The target is a universal stress protein from Microbacteriaceae, or possibly one domain of it.

Target sequence: MTGSIVVGYTATDAGADALALGARLARSIDAHLDLVIVLPPEGTRSAAVVPPERAFEAHVRAQAEEWLRAAVAQVPTDVRCLGHVRFNESFAEGIIAAGEEFDARLIVVGAGNGSTLGRHRLGSVASELVHSSPIPVALAPAGSHRDTEAGVPIPRVT

Starting nanobody, numbered sequentially along the chain: QVQLVESGGGLVQAGGSLRLSCAVSGRISNNYAMGWFRQAPGKEREFVAGIYWSDGGTYVADSAKGRFTISRDNAKNSVYLQMDSLKPEDTALYYCAAGIYLEGEILTEPSDFDYWGQGTQVTVSS

Every structure and every effect described here comes from computation rather than measurement.

## Round 1: Asn30→Ser

Does Asn30→Ser, in the binder's CDR1 loop, weaken or strengthen predicted binding? Neither; it holds about steady.

The starting design, our first template, has no reliable placement on the target. In the variant, Ser30 rests against the target's Arg80 and hydrogen-bonds to the backbone of Cys81. A small hydroxyl suits an exposed backbone, but these contacts bring no clear gain, so the template keeps Asn30.

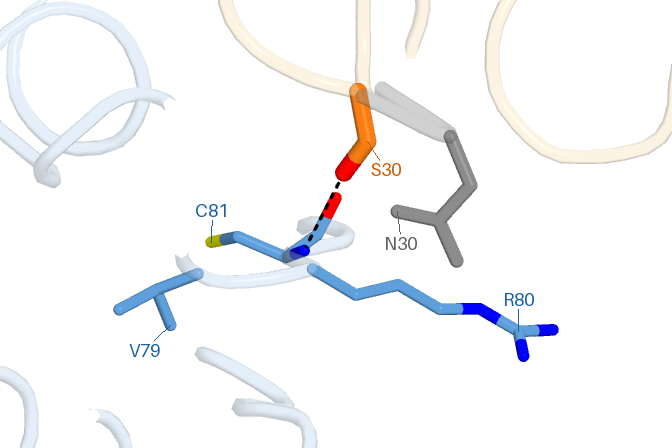
Asn30→Ser beside the target's Val79, Arg80 and Cys81, with the old side chain gray, the new one orange and target residues blue. The close-ups each come from a single predicted structure, whose polar contacts are dashed; the description keeps to bonds found in a majority of the models.

## Round 2: Glu103→Arg

In which direction does Glu103→Arg, in CDR3, push predicted binding? Downward.

The edit replaces a negative side chain with a longer, positive one. Neither version settles convincingly on the target, so no specific contact can be blamed. Perhaps this position prefers an acid. Glu103 stays.

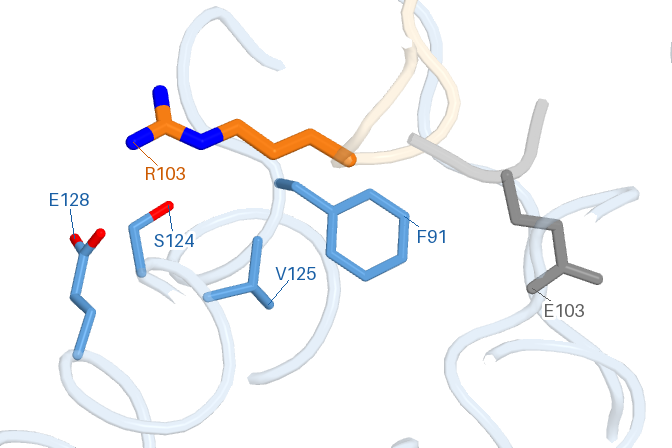
Glu103→Arg near the target's Phe91, Ser124, Val125 and Glu128, with the old binder laid onto the new pose.

## Round 3: Arg27→Met

If you tried Arg27→Met in CDR1, what would you anticipate for modelled binding? Essentially no change.

Methionine keeps a long, flexible chain but gives up arginine's charge and hydrogen-bond donors. The binder's placement is uncertain both before and after, which leaves little to interpret. The edit is set aside.

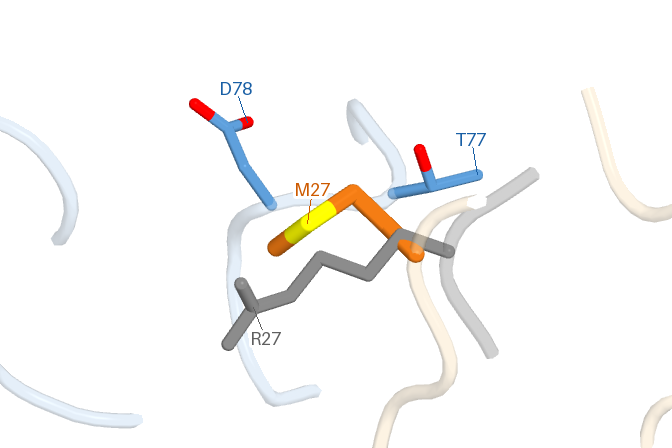
Arg27→Met with the target's Thr77 and Asp78.

## Round 4: Glu109→Lys

Is predicted binding diminished in the Glu109→Lys variant? No; it is enhanced.

The binder now takes up a defined position, yet Lys109, in CDR3, makes no consistent contact with the target. Direct contacts therefore do not explain the gain. The charge reversal may act through the loop's shape or through longer-range electrostatics. This variant becomes the template.

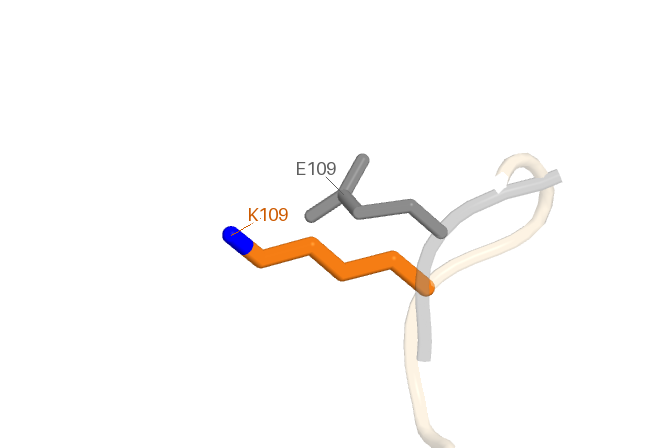
Glu109→Lys, with no target residue near enough to draw.

## Round 5: Ile100→Pro

True or false: Ile100→Pro strengthens predicted binding. False; it becomes much weaker.

In the template, Ile100 of CDR3 lies against Arg69, Val72 and Ala73 on a target helix. Its branched hydrocarbon suits those two small nonpolar residues and the stem of the arginine. Proline has less reach, lacks a backbone NH and restricts the loop, any of which might explain why the variant loses its defined position. Ile100 is retained.

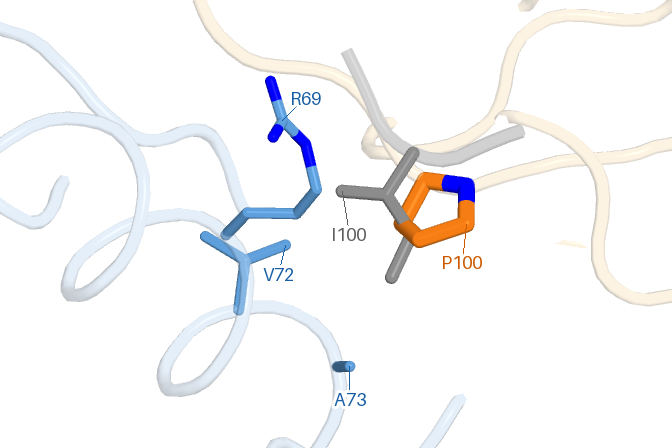
Ile100→Pro with the target's Arg69, Val72 and Ala73.

## Round 6: Tyr101→Met

Does Tyr101→Met weaken or strengthen modelled binding? It weakens it greatly.

The binder's Tyr101, also in CDR3, leans on Leu82 in a target strand. Methionine seems a reasonable partner for leucine, yet the variant no longer docks reliably. That single contact does not account for the result, and the template is unchanged.

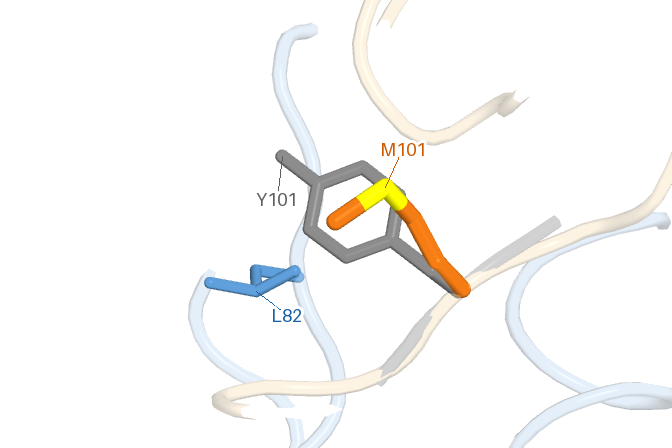
Tyr101→Met with the target's Leu82.

## Round 7: Asn31→Trp

In which direction does Asn31→Trp move predicted binding? Sharply downward.

Asn31, in CDR1, touches the target's Val72, on the same helix that the binder's Ile100 contacts. With tryptophan there, no dependable arrangement emerges. The likely reason is crowding, with a double ring too large for a spot that accommodates a small amide. Asn31 remains.

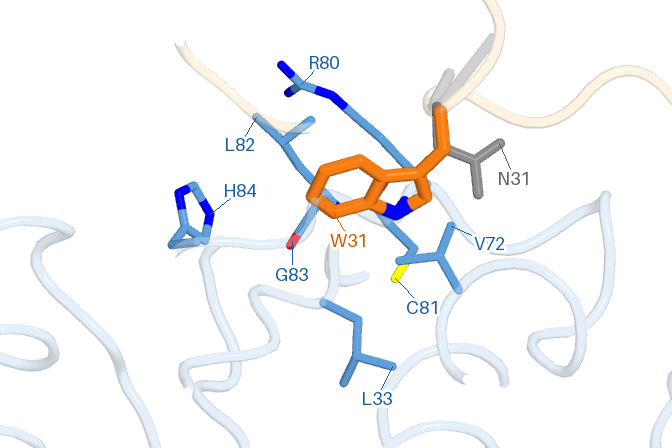
Asn31→Trp laid onto the earlier design's pose, among target residues including Val72, Arg80, Cys81 and Leu82.

## Round 8: Tyr101→Ile

What would you expect Tyr101→Ile to do to computed binding? It brings a steep decline.

Isoleucine could in principle take over tyrosine's nonpolar contact with the target's Leu82, but the binder's placement again becomes uncertain. Together with methionine, this suggests that hydrophobic character alone is not enough here. The edit is dropped.

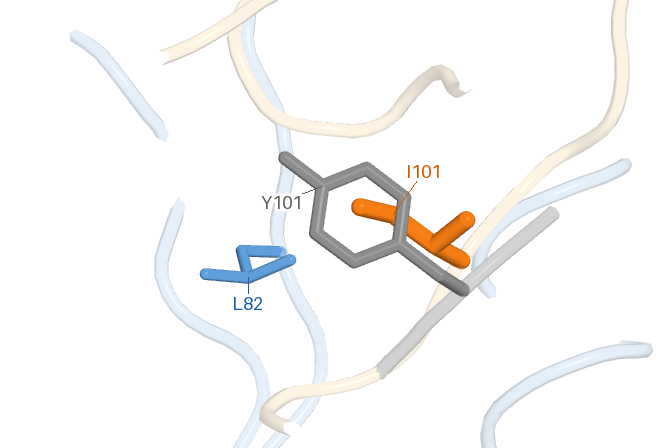
Tyr101→Ile with the target's Leu82.

## Round 9: Tyr101→Asp

Is modelled binding diminished by Tyr101→Asp? Yes, and severely.

A short carboxylate is a poor substitute for a ring lying against the target's Leu82, and the defined pose disappears. Charge cannot be the whole explanation, though, since two uncharged replacements also fare badly. The template carries on as it is.

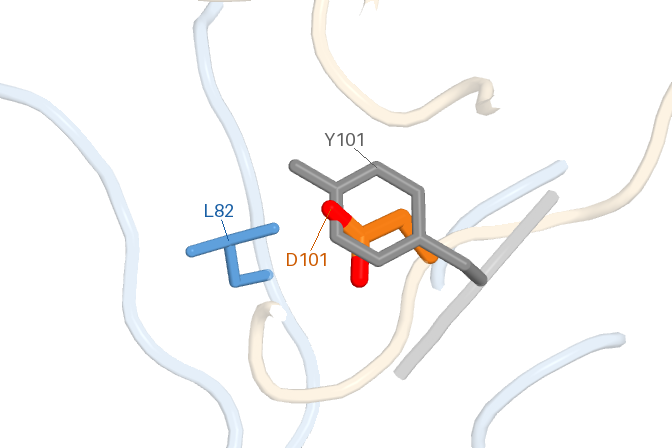
Tyr101→Asp with the target's Leu82.

## Round 10: Leu102→Phe

True or false: Leu102→Phe improves predicted binding. False; it falls a long way.

Leu102 of CDR3 nestles between the target's helix, at Glu65, Leu68 and Arg69, and its strand, at Gly83. Phenylalanine is also nonpolar, but it is larger, flat and rigid. The variant finds no reliable placement, which suggests that this niche selects for shape. Leu102 is kept.

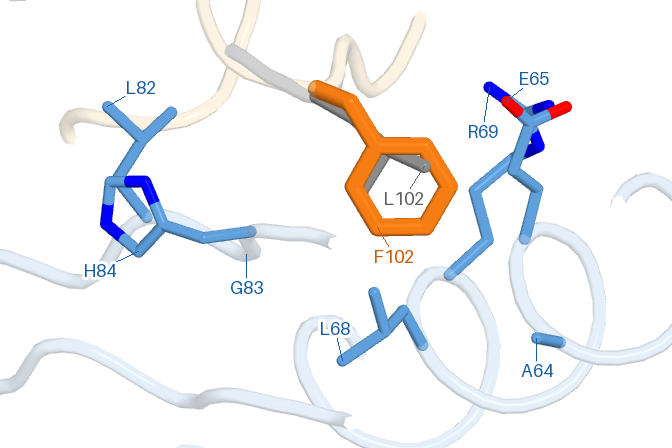
Leu102→Phe laid onto the earlier design's pose, among target residues including Glu65, Leu68, Arg69 and Gly83.

## Round 11: Tyr101→Pro

Does Tyr101→Pro weaken or strengthen predicted binding? It strengthens it greatly.

Pro101 only grazes the target's Leu82, where tyrosine packs against it, so the gains appear elsewhere. In CDR1, Arg27 acquires a hydrogen bond to the backbone of the target's Val75. The binder's Asn31 forms one to the backbone of Val79 and also meets Arg80, while its neighbor Asn30 largely loses hold of that arginine.

Why should proline differ from methionine, isoleucine and aspartate? Its ring constrains the backbone, and it may hold CDR3 in a shape that lets both loops seat well. On that reading, this position is more about conformation than contact. Pro101 joins Lys109 in the template.

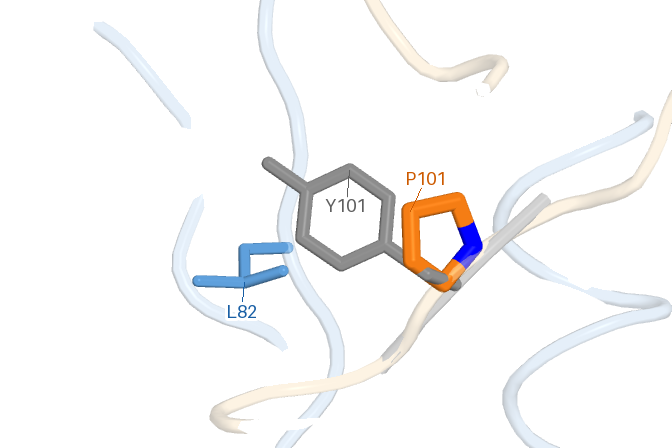
Tyr101→Pro with the target's Leu82.

## Round 12: Asn30→Ile

Which way does Asn30→Ile push modelled binding? Upward.

Asn30 merely brushes Thr77 and Arg80 in a target loop. Ile30 lies along Asp78, Val79 and Arg80, and its backbone hydrogen-bonds to the backbone of Thr77. The larger nonpolar side chain probably covers this loop better, since even charged residues offer carbon atoms to pack against. Serine, tried on the first template, offers little such surface. The binder's Arg27 loses its bond to Val75, but the balance is favorable and Ile30 enters the template.

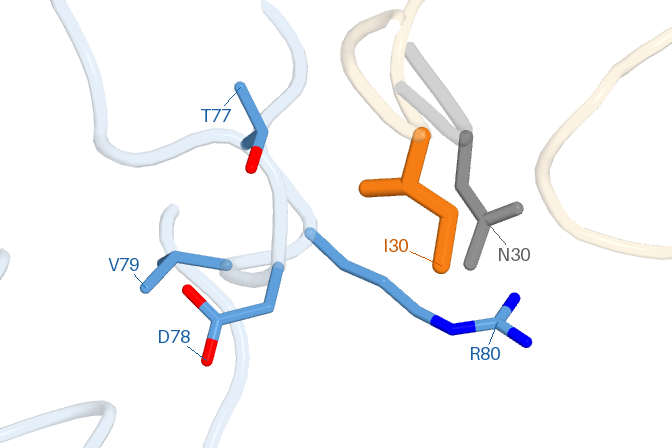
Asn30→Ile with the target's Thr77, Asp78, Val79 and Arg80.

## Round 13: Glu103→Asp

If you tried Glu103→Asp, what would you anticipate for predicted binding? Hardly any change.

Both acids sit against the target's Leu82 and His84, pair backbone to backbone with Gly83, hydrogen-bond to His84 and form a salt bridge with Arg86. The shorter aspartate also avoids a close approach to the like-charged Glu101 of the target, without evident benefit. These shared contacts suggest that negative charge matters more than length, consistent with the earlier decline for arginine. The template keeps Glu103.

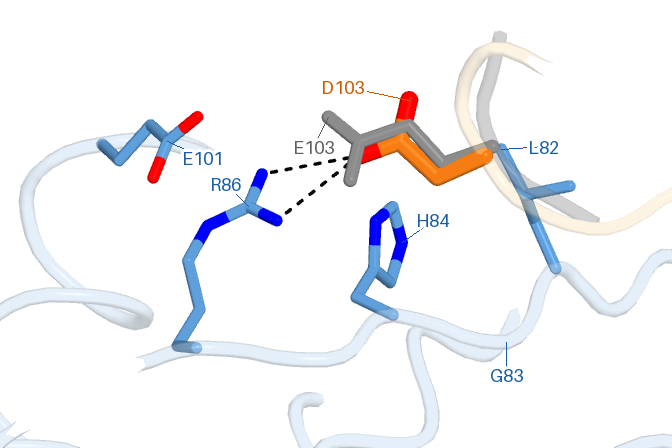
Glu103→Asp with the target's Leu82, Gly83, His84, Arg86 and Glu101.

## Round 14: Leu102→Phe

On the template that now carries Pro101 and Ile30, is predicted binding diminished by Leu102→Phe? Yes, heavily.

This time the variant has a pose to inspect. Phe102 still meets the target's Glu65, Leu68 and Gly83, but it leaves Arg69 and reaches His84 and Val85. The binder's Glu105 also ceases to sit near the like-charged Glu65. Neither the new neighbors nor that relief compensates, so the ring probably fits poorly between helix and strand. Leucine stays.

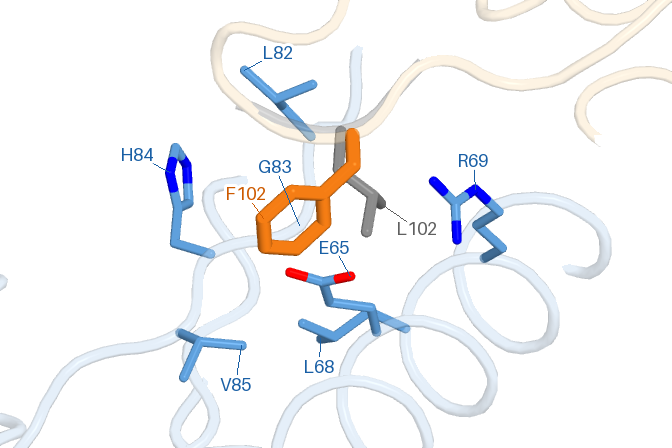
Leu102→Phe with the target's Glu65, Leu68, Arg69, Leu82, Gly83, His84 and Val85.

## Round 15: Ile28→Thr

True or false: Ile28→Thr strengthens predicted binding. False; it is essentially unchanged.

Either residue at this CDR1 position makes only glancing contact with the target's Thr77, so the added polarity seems to matter little. The binder's Arg27 gains hydrogen bonds to the backbone of Ala73, Gln74 and Val75, but these bring no clear advantage. The edit is not adopted.

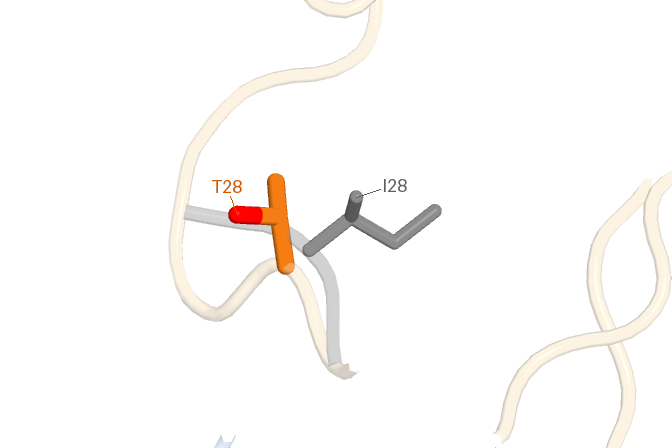
Ile28→Thr, with no target residue near enough to draw.

## What this target wants

The best design carries Asn30→Ile, Tyr101→Pro and Glu109→Lys. It has a confidently modelled interface and is predicted to bind far better than the starting nanobody.

Final sequence: QVQLVESGGGLVQAGGSLRLSCAVSGRISINYAMGWFRQAPGKEREFVAGIYWSDGGTYVADSAKGRFTISRDNAKNSVYLQMDSLKPEDTALYYCAAGIPLEGEILTKPSDFDYWGQGTQVTVSS

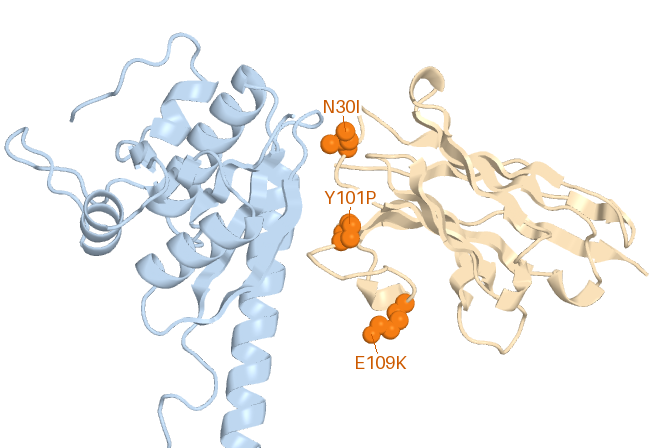
The whole final complex, with the target pale blue, the binder pale orange and the side chains that differ from the start as orange spheres.

In CDR3, the predictions favor aliphatic side chains against the target's helix: Ile100 on Val72 and Ala73, with a backbone hydrogen bond to Arg69, and Leu102 between that helix and the neighboring strand. They favor an acid of either length at binder position 103, facing the target's His84 and Arg86. The binder's Glu105 adds a salt bridge to Arg69, though it lies near Glu65 and no round tests it. Pro101 and Lys109 appear to help indirectly.

In CDR1, they favor nonpolar Ile30 along the target loop from Thr77 to Arg80, and small, polar Asn31 bonding to the backbone of Val79 and Cys81. The binder's Arg27 and Ser29 also touch Thr77, while position 28 tolerates either isoleucine or threonine.

The predictions argue against bulky rings at binder positions 31 and 102, proline at 100, arginine at 103, and methionine, isoleucine or aspartate at 101.